Interviewer: What surface does this minibinder cover on its target, a DjlA co-chaperone N-terminal domain-containing protein from Myxococcia?

The target sequence is MDVANKLAVCKVVAQAILSDAEITDEERAFLDKLMERYQLDPAQRREVLRRNVGDDPAELVRGIDDPGARETTLRELARAVATDGVLAAAEEQLLARVADALGIPREKVEDLIADAVLES

The starting binder is GPPPLDVDVSEVSPREHRRMARLLSRFFPDLQRRVKNPIFKKAGVDHDPDYPYSYKQVAAAARVALQRRAAARQ

The predicted pose of the binder on its target:
């Protein structure tokens, strides 16, 4: 996956974690491990962590064209949602909006969330 | 009465029960149900897709699903 796609994945995960609620240690550790796995440099990490509550999740992932990268994006988001402390009120709308933007059917989203629940 | 669910809830530890409750209670009810059904499918358990199974029942199915996943990797 190229750097632009890695940034998009991290940004949509950050949107799920850095909402109006205070971030938990578990959520921050999840995001930090993701950025380390993707080898983001300090400037890229600052860009991911920059709060922008106006960002549309669909726009954050719109440039991801590769089917494997699209599934990876949604899988990482499902894992973030399964992390304690993510706001339940926004979860269905966020997931639905990202899945629609990525062209991933609803039943696959539910399967990915179930996998994340089993893994966590 | 509720449809039979072939899982043994007596083997669910309090930690497993609390974890499943914590994870699923954060979802809206419709999403919560739709996440439970794939867990039952992964466990290979017949279920009513519209019945509101308890978090303990879901945790029991999750144990079975994880056991089946581990066995398939052998």
């Amino acid at each position: 996956m190229d750097v632009a796609n890695k940034l998009a994945v991290c940004k949509v995960v950050a949107q799920a974690i850095l909402s109006d609620a205070e971030i938990t240690d578990e959520e921050r550790a999840f995001l930090d491990k993701l950025m380390e796995r993707y080898q983001l440099d300090p400037a890229q990490r600052r860009e991911v962590l920059r709060r922008n509550v106006g960002d549309d999740p669909a726009e954050l992932v719109r440039g991801i064209d590769d089917p494997g990268a699209r599934e990876t994006t949604l899988r990482e988001l499902a894992r973030a949602v399964a992390t304690d402390g993510v706001l339940a009120a926004a979860e269905e709308q966020l997931l639905a909006r990202v899945a629609d933007a990525l062209g991933i059917p609803r039943e696959k989203v539910e399967d990915l969330i179930a996998d994340a629940v089993l893994e966590s | 009465g509720p449809p039979p669910l072939d899982v043994d809830v007596s083997e669910v530890s309090p930690r497993e029960h609390r974890r499943m409750a914590r994870l699923l209670s954060r979802f809206f009810p419709d999403l919560q149900r739709r996440v439970k059904n794939p867990i039952f499918k992964k466990a290979g358990v017949d279920h009513d897709p519209d019945y509101p199974y308890s978090y303990k029942q879901v945790a029991a199915a999750a144990r079975v699903a994880l056991q089946r996943r581990a066995a398939a990797r052998q």

Designer: It covers a hydrophobic helical face of the target, I113, A114, V117 and L118, and the loop around D84, with acidic residues along the edges. Every structure and binding outcome here is computed, not measured.

Interviewer: What does the binder mutant R19H/R22Q/L66Y do?

Designer: It is predicted to diminish binding. In the starting binder, R19 hydrogen-bonds to the backbone of target V117 and S120, R22 pairs with target D84, and L66 rests on target L118. The mutant has no reliable pose, so its contacts are unknown.

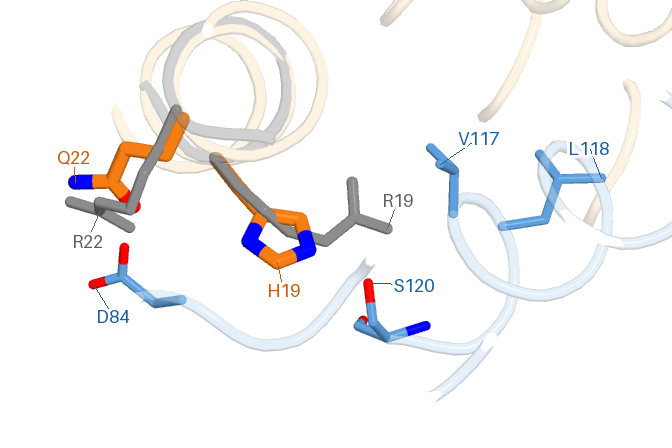
R19H/R22Q overlaid on the earlier pose near target D84, V117 and S120, with old side chains gray, new ones orange and target residues blue. Here and below, any dashes link polar atoms that lie close in one sampled model; the discussion ignores those that don't recur across predictions.

Interviewer: And F28P/P38R/F40Y?

Designer: Predicted binding diminishes sharply. Binder F28, in a loop, lies against target A89 and E92, P38 meets target A114, and F40 has no stable partner. Proline might distort the loop, but no credible complex emerges to check that.

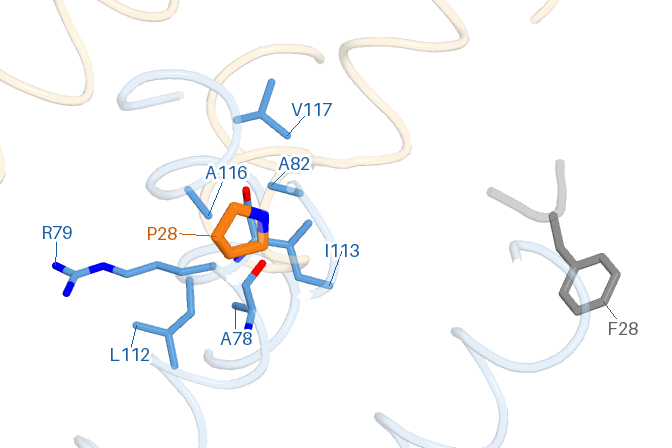
F28P overlaid on the earlier pose, with target A82, I113 and V117.

Interviewer: How does V35I/P49E fare?

Designer: It is predicted to diminish binding greatly. V35, in the binder's second helix, fits against target I113 and A114, while P49 has no lasting target contact. Isoleucine may crowd that fit, though the pose is uncertain and either mutation could be responsible.

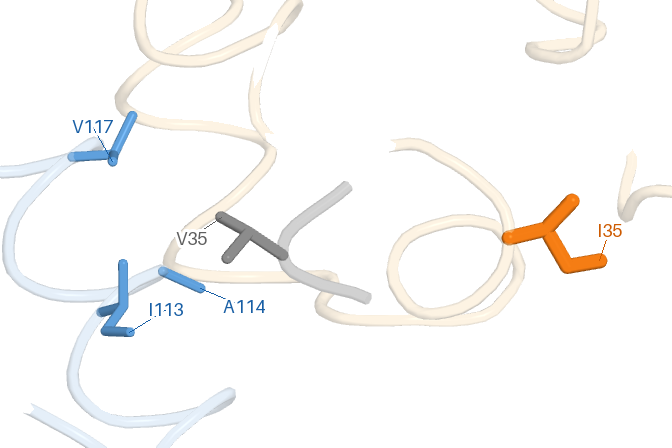
V35I overlaid on the earlier pose beside target I113, A114 and V117.

Interviewer: What about L23V/R26K, in the first helix?

Designer: The pair is predicted to boost binding and becomes the incumbent, the best design so far. Binder L23 only grazes the target, whereas V23 settles against target V117. R26 lies along target G85, V86 and A88; K26 instead hydrogen-bonds to the T83 backbone and forms a salt bridge with D84. Either improved fit could account for the gain.

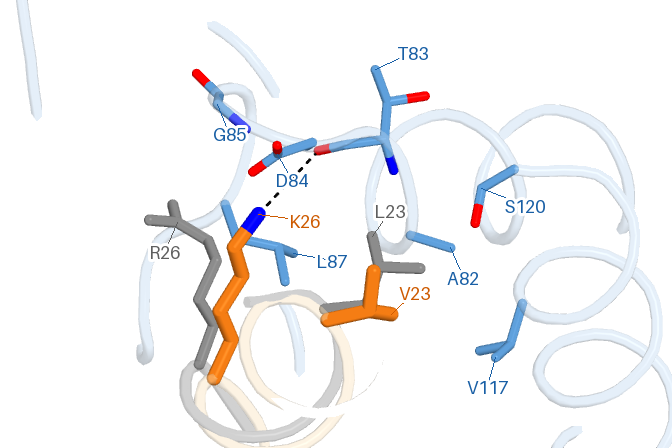
L23V/R26K with target T83, D84 and V117.

Interviewer: What happens with F28L alone?

Designer: Modelled binding is greatly diminished. Binder F28 contacts target A89 and E92, and its backbone hydrogen-bonds to E92. Branched leucine may fit worse than a flat ring, but without a trustworthy pose that is conjecture.

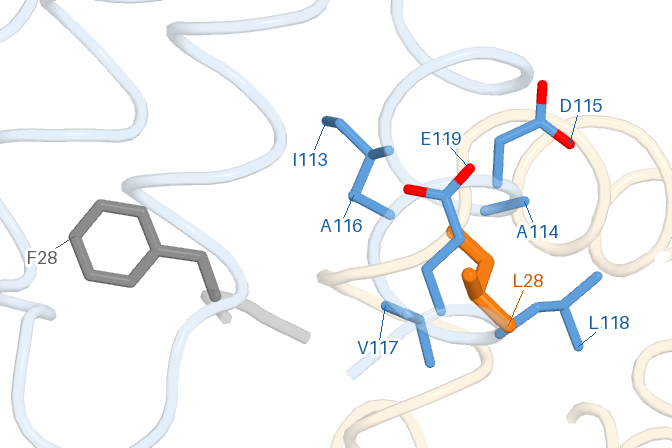
F28L overlaid on the earlier pose, with target residues I113 through E119.

Interviewer: And F28G?

Designer: Glycine is predicted to boost binding, giving a new incumbent. The ring's contacts disappear, while the backbone hydrogen bond to target E92 stays. I infer that this loop position needs no side-chain packing and may benefit from extra room.

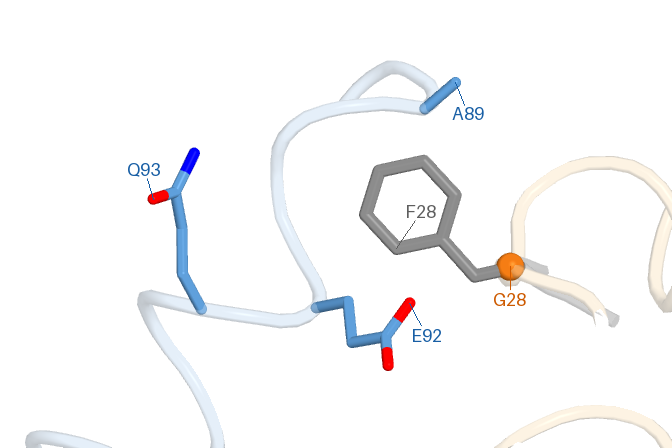
F28G near target A89, E92 and Q93.

Interviewer: Where does R19N/R22K/A62W lead?

Designer: To heavily diminished binding in the prediction. It replaces the binder arginines that reach target V117, S120 and D84, and puts a large ring where A62 skims target L118. Lost reach or crowding could explain it, but the placement is too uncertain to tell.

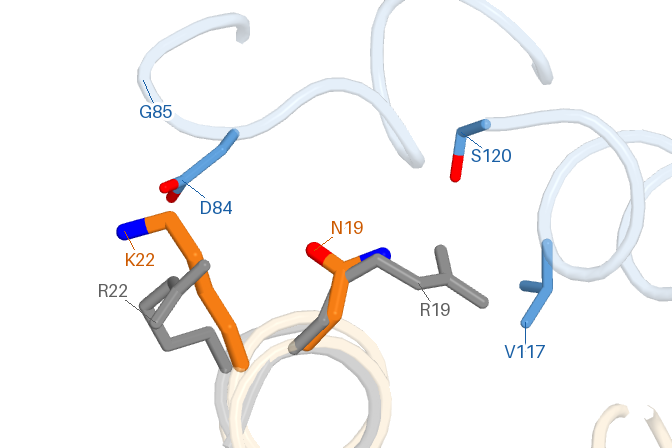
R19N/R22K overlaid on the earlier pose near target D84, V117 and S120.

Interviewer: What does L66H do in the third helix?

Designer: It is predicted to diminish binding. Leucine sits against target L118, but the more polar histidine hardly reaches it. Binder R69 also loses a salt bridge to target E119. Nonpolar cover for L118 seems useful.

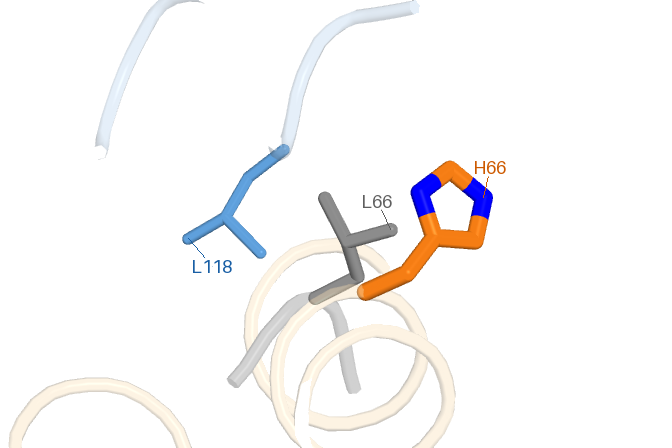
L66H beside target L118.

Interviewer: How about R19A/V35I/K42I?

Designer: Expected binding diminishes steeply, and no dependable pose remains. Alanine cannot make binder R19's side-chain hydrogen bonds, and isoleucine cannot replace K42's salt bridges to target D111 and D115. V35I again accompanies a large loss, but is never tested alone.

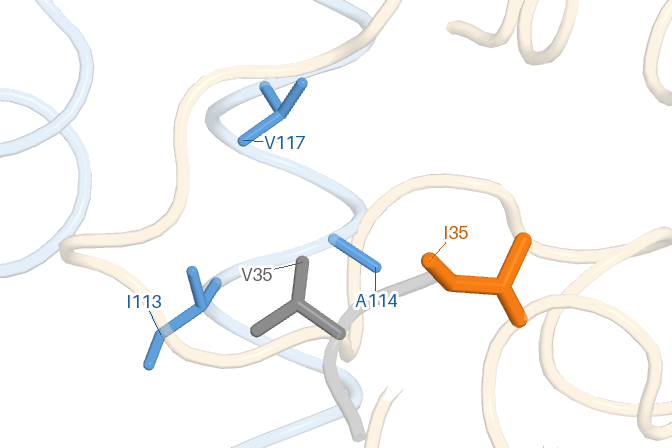
V35I overlaid on the earlier pose, facing target I113, A114 and V117.

Interviewer: And R22L/F27H/R69F?

Designer: This mutant is predicted to diminish binding severely. It removes the charges with which binder R22 meets target D84 and R69 meets D115 and E119. It also makes F27, lodged against target V81 and I113, more polar. With no convincing pose, I cannot separate those effects.

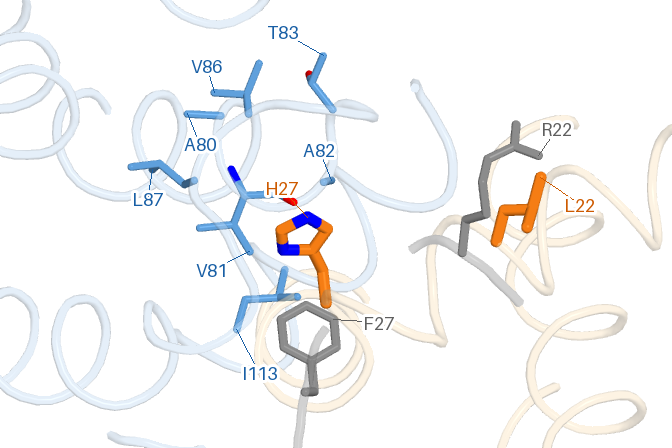
R22L/F27H overlaid on the earlier pose near target V81, A82 and I113.

Interviewer: What comes of K26R/L66Q/R69A?

Designer: The prediction is diminished binding. Binder R26 keeps lysine's hydrogen bonds to the backbone of target V81, T83 and V86, and adds L87. However, Q66 trades packing against target L118 for a bond to its backbone, and A69 gives up the salt bridges. Those losses may outweigh the added hydrogen bonds.

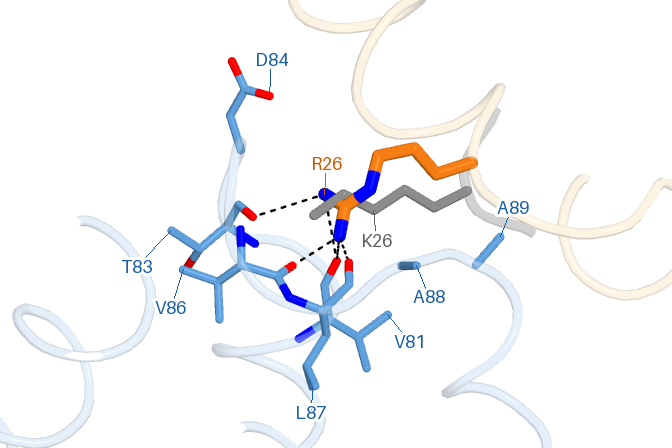
K26R with target V81, T83, V86 and L87.

Interviewer: What about R22E/G28R?

Designer: Together they are predicted to diminish binding. Binder R28 forms a salt bridge with target E92 in place of the backbone bond, but E22 loses target D84, which may repel it. Binder V23 also leaves target A82, and K26 lets go of the V81 and V86 backbone.

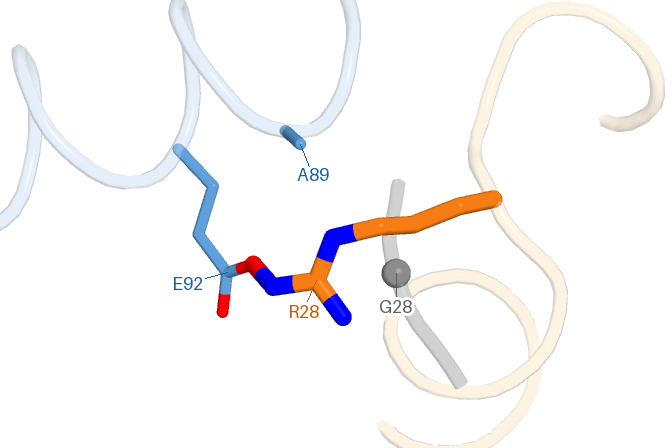
G28R near target A89 and E92.

Interviewer: And G28A/R34G/P38S?

Designer: These mutations are predicted to boost binding and are carried forward. Binder A28 only brushes target E92. G34 sacrifices a salt bridge to target E110, but removes a positive charge close to target R106. S38 exchanges proline's packing for a hydrogen bond to target D111. Binder K41 gains a salt bridge to target E107, K42 shifts from D111 toward A114, and I39 loses V117. Less repulsion or a more regular helix may help, though no mutation is isolated.

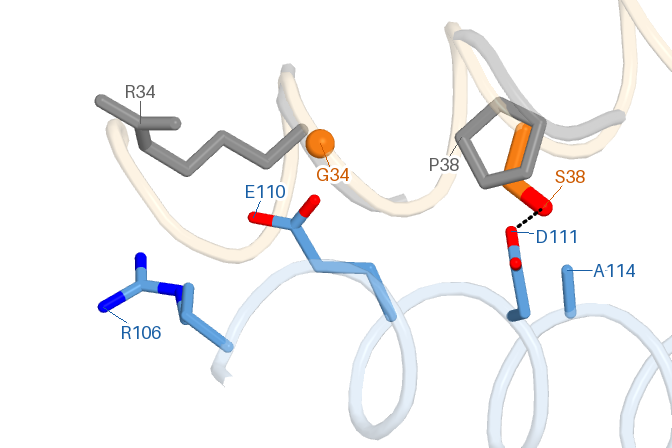
R34G/P38S with target R106, E110, D111 and A114.

Interviewer: How does F27Y/K42G compare?

Designer: Binding is predicted to diminish. Binder Y27 keeps target I113 and hydrogen-bonds to E91, but leaves V81, while K26 loses its bonds to the target's T83 and V86 backbone. G42 abandons lysine's packing against target A114 and L118 and its salt bridge to D115. Both ends of the interface plausibly suffer.

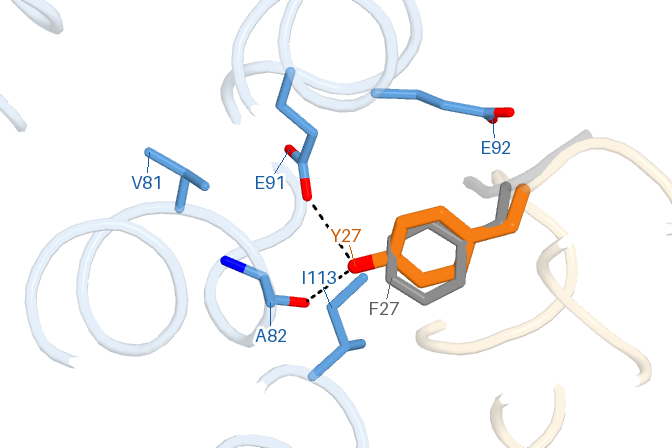
F27Y among target V81, E91, E92 and I113.

Interviewer: What does D30N change?

Designer: Predicted binding is essentially unchanged, so the incumbent keeps D30. Either side chain sits at the fringe of target R106 and E110, suggesting that this charge matters little here.

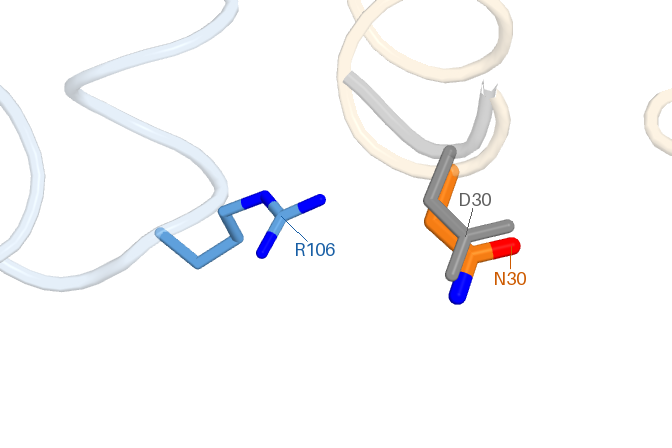
D30N beside target R106.

Interviewer: And R22N/A65Y/R69K?

Designer: The combination is predicted to boost binding and replaces the incumbent. Binder N22 and K69 give up salt bridges to target D84 and D115, so those appear dispensable. Y65 offers target L118 a broader surface than alanine does, while L66 withdraws. Binder I39 gains target V117 and L118, and K26 gains packing against V81 while losing its T83 bond. Better hydrophobic cover may explain the result, but I cannot credit one mutation.

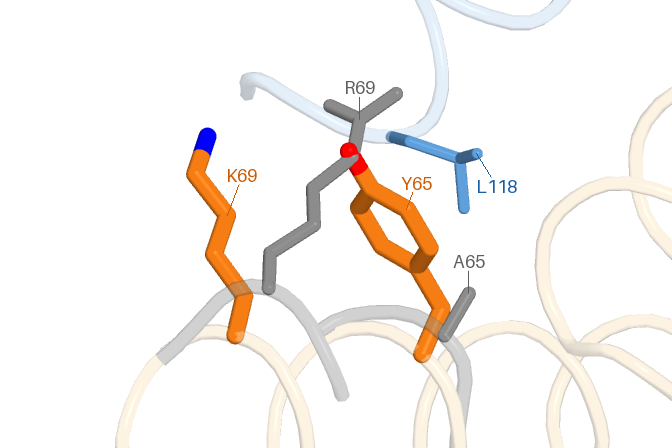
A65Y/R69K near target L118, with the old binder overlaid on the new pose.

Interviewer: Which design is best overall?

Designer: That mutant, which differs from the start by R22N/L23V/R26K/F28A/R34G/P38S/A65Y/R69K. It has a confidently modelled interface and is predicted to bind far better than the starting binder.

Its sequence is GPPPLDVDVSEVSPREHRRMANVLSKFAPDLQRGVKNSIFKKAGVDHDPDYPYSYKQVAAAARVYLQRKAAARQ

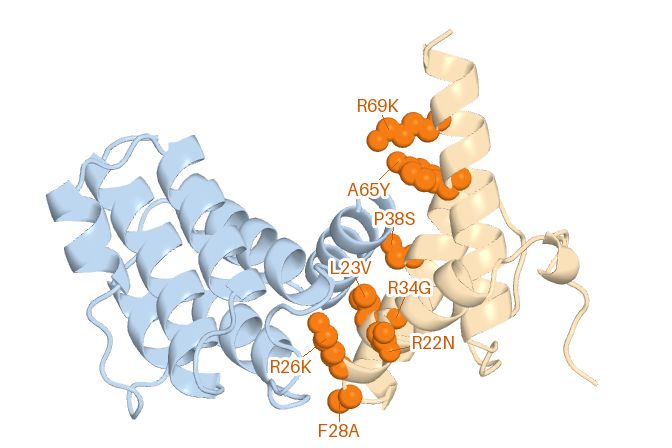
The whole final complex, with the target pale blue, the binder pale orange and side chains that differ from the start as orange spheres.

Interviewer: What does this target want from a binder?

Designer: The predictions favor nonpolar cover of the target's hydrophobic face: binder F27 against V81, L95 and I113, L31 and V35 against I113, M20 and I39 against V117, and Y65 against L118. V23 adds a compact contact with target A82.

Around that, they favor polar side chains that reach particular partners. Binder R19 bonds to target V117 and S120, K26 to the V81 and V86 backbone, and S38 to D111. K42 supplies both packing and a salt bridge to target D115, while D30 now pairs with target R106.

Binder position 28 does best with glycine or alanine. The clearest things to avoid are leucine there and histidine at 66. More tentatively, because they come from combined mutations, avoid replacing R19 or K42, making F27 more polar, enlarging V35, or placing negative charge at 22 or positive charge at 34. Extra salt bridges alone do not ensure better predicted binding.